# Minibinder variants against a UspA domain protein

The target was a UspA domain protein from Desulfurococcaceae.

Target sequence: MAYKEAPTYEISFMFRRILVPIDGSENSLKALDLAADLAKHYGSHVTVIFAKPKGYNADFKPLEKARKRIENKGIDAEFKELEFDPAENSTAGKILEEIVNGNYDLVVMGARGRTLSSEITIGSKALSIASNSPVTVIIVR

Starting binder sequence: MSKEKRKAIEDALDASRKIYALHGDKIQAKVQAVELGPGDFVFVFLRLPGVLLSEEIRKLEEMLAQ

Folding the sequences together gives this model.
Amino acid sequence: MAYKEAPTYEISFMFRRILVPIDGSENSLKALDLAADLAKHYGSHVTVIFAKPKGYNADFKPLEKARKRIENKGIDAEFKELEFDPAENSTAGKILEEIVNGNYDLVVMGARGRTLSSEITIGSKALSIASNSPVTVIIVR
Amino acid sequence: MSKEKRKAIEDALDASRKIYALHGDKIQAKVQAVELGPGDFVFVFLRLPGVLLSEEIRKLEEMLAQ
């Protein structure tokens, strides 16, 4: 029932495999809430990723926050940490690799990252993903 | 149009213009502001061959000109 070749112009069509990049920010967790709601409606599999640069040593643990955010929603979710070398790649680049190499129908992500002002309409990561993703992207403000 | 919808369209337009500046109409996508609940909008960048980003930008501009 995978159908990445199905019409991509209808916002209400079925989404079977949803990718949600997160970074622990509230904006990224709001995007996760939306993906969870879609998954509950459509029976989708949700893959939540954190693209972690080598040497990252965070006490806030973005994937633990994401897991707690949706733990009681009863959806089919997987949580993945994707490590990359910042000398050779970027957060957006690593996410794009996952989009291209995975079998996703939809990307749901936040418009802004952890430190961006609410005055910024769309951060560089979301802009890069929207520009280069081969599949539909929903951007949560 | 509600203030929330107007803001969502403004955000979609800003994002679309930034993408257009980098790629022009090589990006073919429909751009929509979608209401998820009362006053709660997201914008969707739906990849759709044949839909020129320049024309989607014009549609968004027309919506805001009201």

All structures and binding effects described here came from computational prediction, not from measurement.

1. Ile19→Arg vs. the starting design: predicted to be weaker. The edit replaced a hydrophobic side chain in the binder's first helix with a long, charged one. Neither version could be placed reliably on the target, so no contact explained the drop. The start remained the working design.

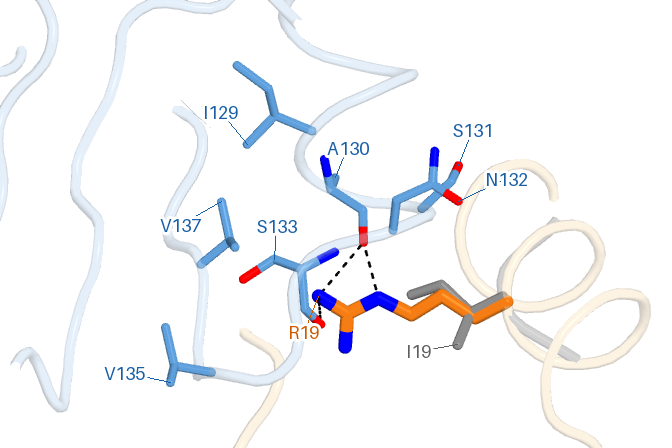
Ile19→Arg with the old binder laid onto the new pose, showing the old side chain in gray, the new one in orange and target residues, including Ala130, Ser131 and Asn132, in blue. These views use one predicted model apiece and draw its polar contacts as dashes; the text follows the consensus of the predictions, so the two can differ.

2. The Phe45→Tyr mutant's predicted engagement with the target faded. A hydroxyl was added to an aromatic ring on the binder's second strand, but the binding geometry was uncertain before and after, leaving the cause open.

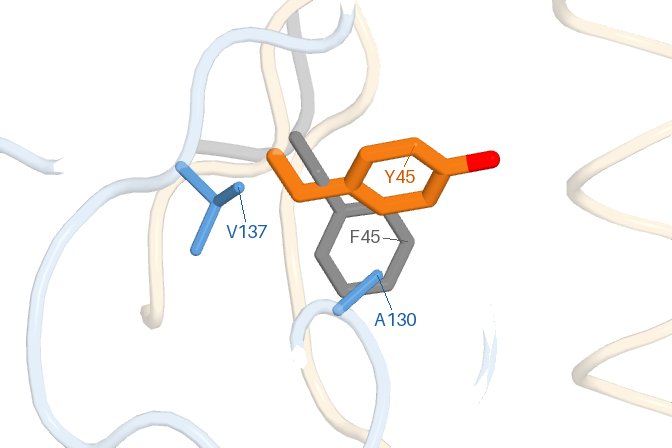
Phe45→Tyr, with target Ala130 and Val137.

3. The computed effect of Arg47→His on binding was neutral. On the second strand, the histidine hydrogen-bonded to the backbone of target Ala130 and Ser133. The working design offered no dependable pose for comparison, and arginine was retained.

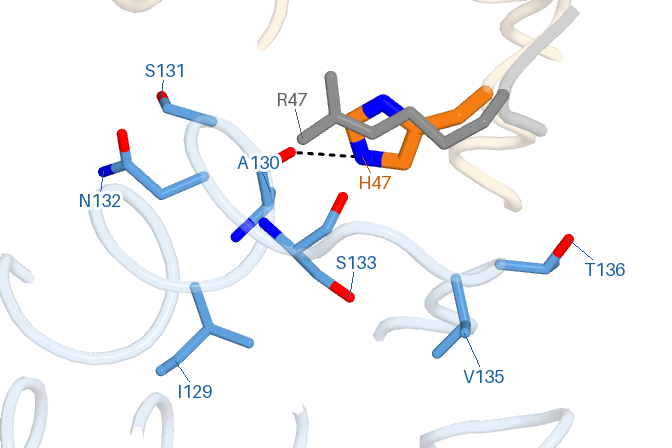
Arg47→His, with target residues including Ala130, Ser133 and Val135.

4. The binder with Arg47→Gly was expected to bind less avidly than the working design. Glycine removes the side chain and tends to loosen a strand, either of which might have mattered, but neither model settled into a trustworthy complex.

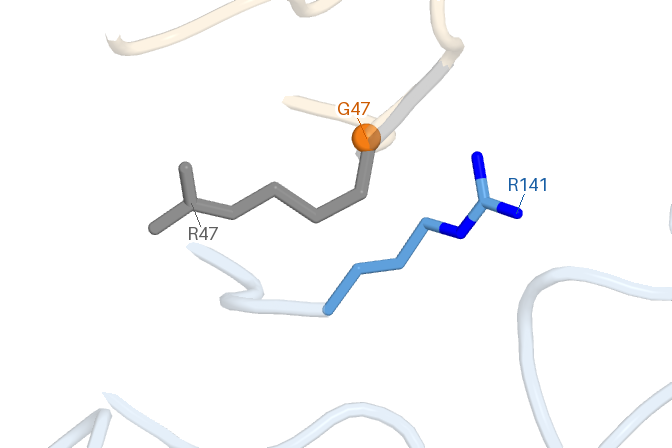
Arg47→Gly, with target Arg141 and the old binder laid onto the new pose.

5. With Phe43→Leu in place, the binder far outperformed the working design in the predictions. It now took up a well-defined position, with Leu43 on its second strand packed against target Ile122 and Arg141 and joined to target Ile139 by a hydrogen bond between backbones. The smaller, branched side chain may have let the strands pair where a rigid ring fitted poorly. This mutant became the working design.

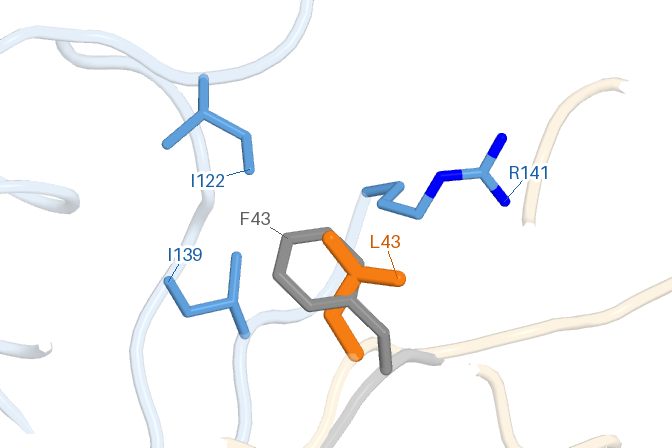
Phe43→Leu, with target Ile122, Ile139 and Arg141.

6. The Lys7→Glu mutant's affinity was estimated to be lower than that of the working design. In the first helix, lysine had only grazed target Thr121 and Arg141, and glutamate grazed Arg141 alone. Binder Ile19 also lost its packing against target Leu127, and binder Phe41 its backbone hydrogen bond to target Arg141. These indirect losses may have mattered more than the reversed charge.

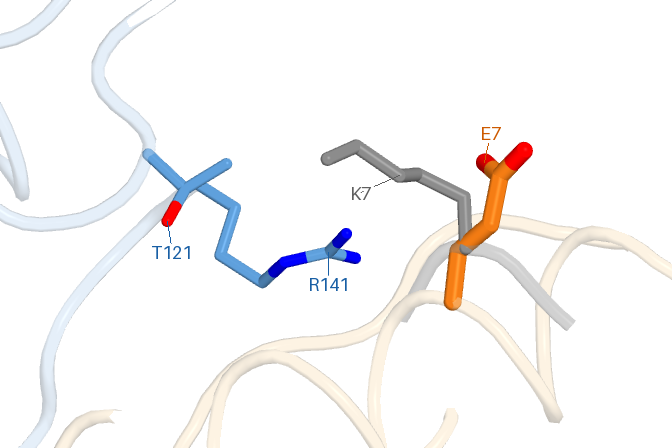
Lys7→Glu, with target Thr121 and Arg141.

7. Val42→Met vs. the working design: much weaker, as modelled. Valine on the second strand had rested against target Ile138 and Val140, whereas methionine met only Ile138. Binder Leu36 lost contact with target Leu34, and the backbone bond from binder Phe41 to target Arg141 disappeared. A short, β-branched side chain probably suited this closely paired stretch better than a long, flexible one.

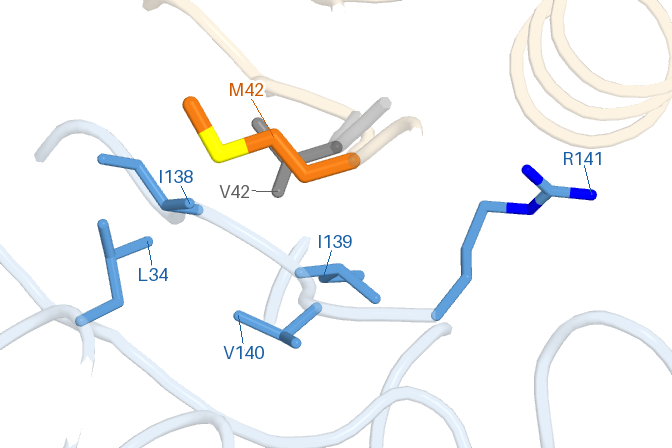
Val42→Met, with target residues including Leu34, Ile138 and Val140.

8. The Leu43→Met mutant's engagement with the target was predicted to fade. Methionine kept the backbone bond to target Ile139 and the contact with target Arg141, but packed against Ile139 in place of Ile122. New contacts from binder Asp11, Asp14 and Ala15 to target Arg141, Thr121 and Ile122, respectively, did not compensate. Leucine's branched shape appeared to be the better fit.

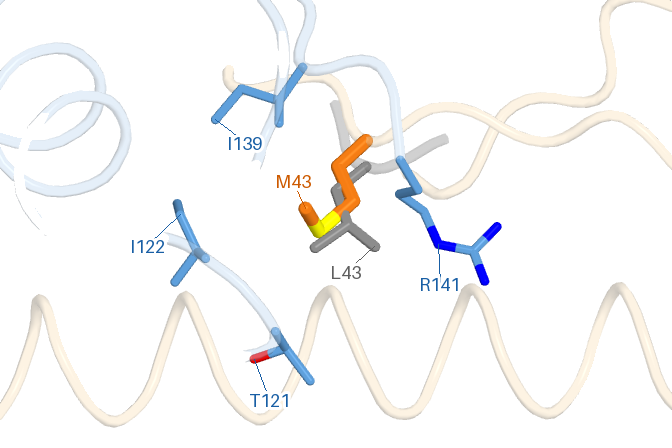
Leu43→Met, with target Thr121, Ile122, Ile139 and Arg141.

9. The modelled effect of Leu36→Ile on binding was favorable. Both side chains, on the binder's first strand, lay against target Leu34, so the contacts did not explain the gain. Isoleucine's greater preference for strands may have helped. The edit joined Phe43→Leu in the working design.

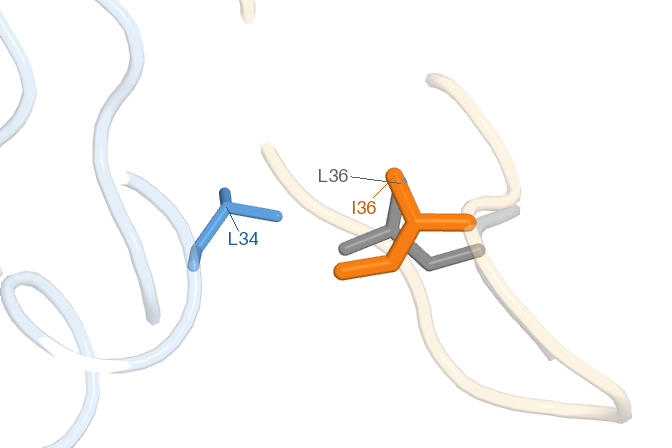
Leu36→Ile, with target Leu34.

10. The binder with Lys7→Glu, now on the Ile36 background, was expected to bind about as avidly as the working design. Faint contact with target Thr121 and Arg141 again narrowed to Arg141, but this time nothing was lost elsewhere. That suggested the earlier penalty had depended on context. Lysine stayed.

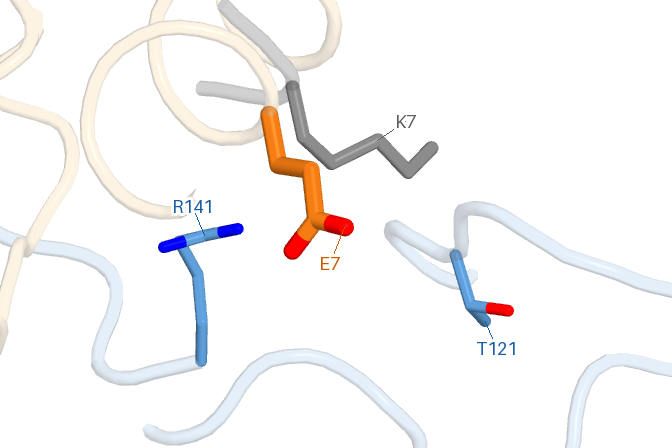
Lys7→Glu in the binder carrying Ile36, with target Thr121 and Arg141.

11. With Phe41→Gln in place, the binder was predicted to fall far short of the working design. Phe41, on the second strand, had hydrogen-bonded through its backbone to target Arg141, and the mutant could no longer be positioned with confidence. Glutamine offers the same backbone groups, so the ring may have been supporting the binder's own fold.

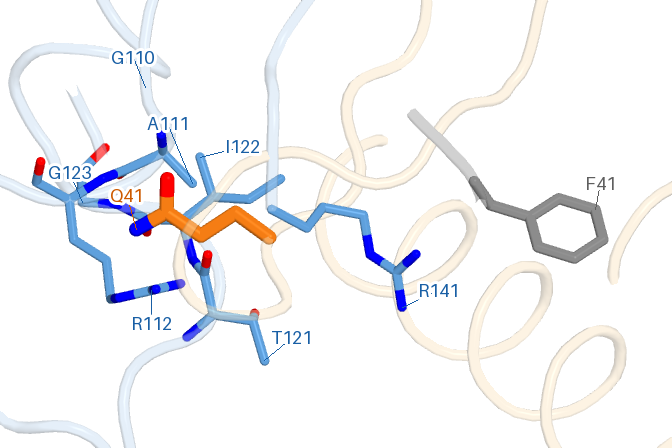
Phe41→Gln laid onto the earlier design's pose, with target residues including Thr121, Ile122 and Arg141.

12. The Ile27→Tyr mutant's affinity was estimated to be much higher than that of the working design. From a binder loop, isoleucine had touched only target Ser131. Tyrosine packed against both Ala130 and Ser131 and hydrogen-bonded to the Ala130 backbone, plausibly because its ring carries a polar tip with a longer reach. Binder Lys7 and His23 gained hydrogen bonds to target Thr121 and the Ser131 backbone, respectively, while binder Ile19 replaced Phe45 against target Ala130. The edit was carried forward.

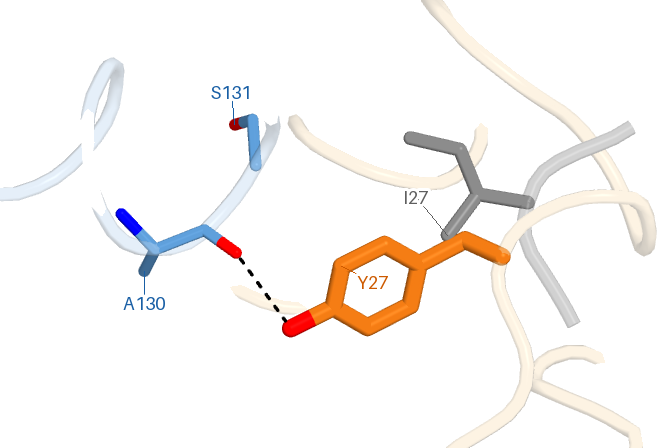
Ile27→Tyr, with target Ala130 and Ser131.

13. Phe45→Glu vs. the working design: far weaker by prediction. Binder Phe45 had paired its backbone with target Val137 and packed against target Ile139. With glutamate, no reliable complex emerged. Putting a charge against this hydrophobic strand surface was probably costly.

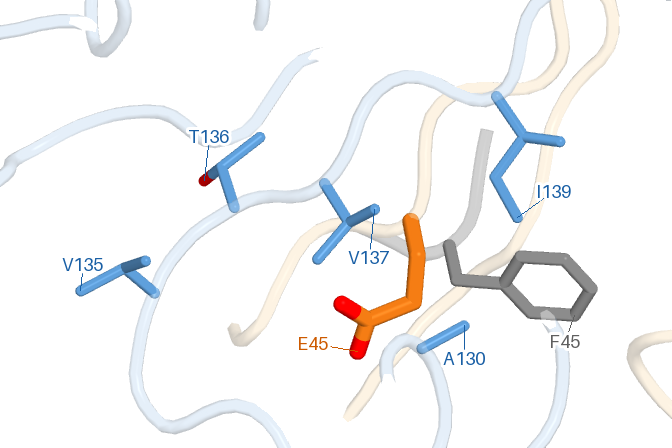
Phe45→Glu, with target residues including Ala130, Val137 and Ile139.

14. The Arg47→Tyr mutant's computed engagement with the target faded sharply. Arginine had hydrogen-bonded to the backbone of target Ser133, lain against Val135 and bonded through its own backbone to Thr136. Tyrosine packed against target Pro134 and Val135 but made neither bond. Binder Phe45 regained target Ala130, while the contacts that binder Lys7, Ile19 and His23 had acquired in mutant 12 were lost. The bulky ring may have shifted the wider interface.

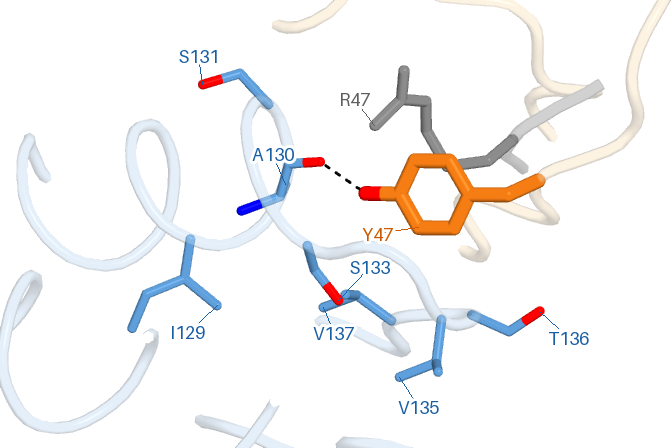
Arg47→Tyr, with target residues including Ser133, Val135 and Thr136.

15. The predicted effect of Leu46→Val on binding was neutral. Leucine on the second strand had packed against target Thr136, whereas the shorter valine only brushed target Thr136 and Ile11. Binder Phe45 and Arg47 gained packing with target Ala130 and Pro134, respectively, perhaps offsetting lost hydrogen bonds from binder His23 to target Asn132 and from the Arg47 backbone to target Thr136. Leucine was retained.

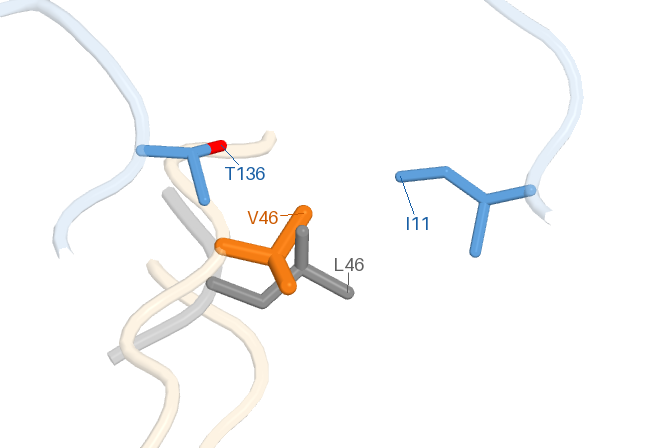
Leu46→Val, with target Ile11 and Thr136.

16. The binder with Lys7→Leu was expected to bind about as avidly as the working design. Leucine gave up the hydrogen bond to target Thr121 and made only glancing contact with target Arg141, suggesting that the bond contributed little. The edit was not kept.

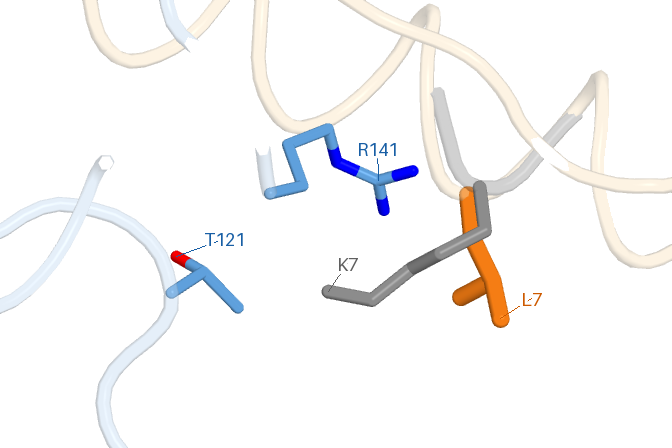
Lys7→Leu, with target Thr121 and Arg141.

17. With Asp11→Asn in place, the binder roughly matched the working design in the predictions. Aspartate in the first helix had packed against target Thr121 and formed a salt bridge with Arg141, while neutral asparagine merely skimmed those two and Ile122. Binder Lys7 lost its bond to target Thr121, and binder Phe41 and Leu43 their contacts with target Arg141, although binder Phe45 gained target Ala130. The contacts did not explain why so many losses were tolerated. Aspartate stayed.

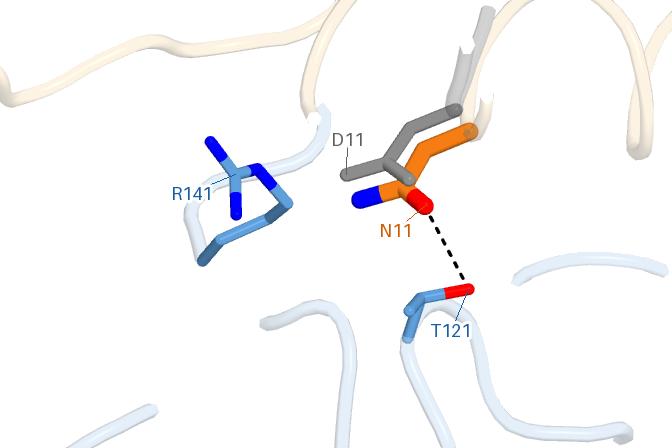
Asp11→Asn, with target Thr121 and Arg141.

The best design was mutant 12, carrying Ile27→Tyr + Leu36→Ile + Phe43→Leu. It was predicted to bind far better than the start, with a confidently modelled interface.

Final binder sequence: MSKEKRKAIEDALDASRKIYALHGDKYQAKVQAVEIGPGDFVLVFLRLPGVLLSEEIRKLEEMLAQ

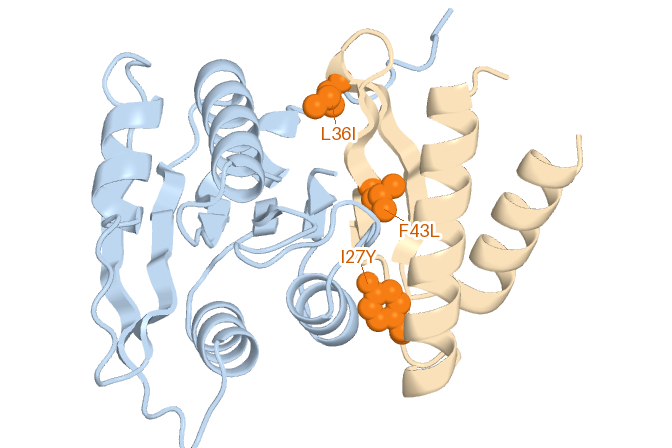
The final complex, with the target in pale blue, the binder in pale orange and binder side chains Tyr27, Ile36 and Leu43 as orange spheres.

The predictions favored a binder strand paired with the target's Val137–Val140 strand and lined with well-fitting hydrophobic side chains. On the binder, that meant phenylalanine at 41 and 45, compact valine at 42, and leucine rather than phenylalanine or methionine at 43. Isoleucine was preferred to leucine at 36. Around target Ala130–Thr136, the models favored side chains that both packed and hydrogen-bonded to the target backbone, namely tyrosine at binder position 27 and arginine at 47, where histidine did comparably in the starting background. Binder Ile19 added hydrophobic packing against the target helix bearing Leu127 and Ala130.

The binder tolerated leucine at 7, asparagine at 11 and valine at 46, while glutamate at 7 depended on the background. The predictions argued against arginine at 19, glutamine at 41, methionine at 42, tyrosine or glutamate at 45, and glycine or tyrosine at 47.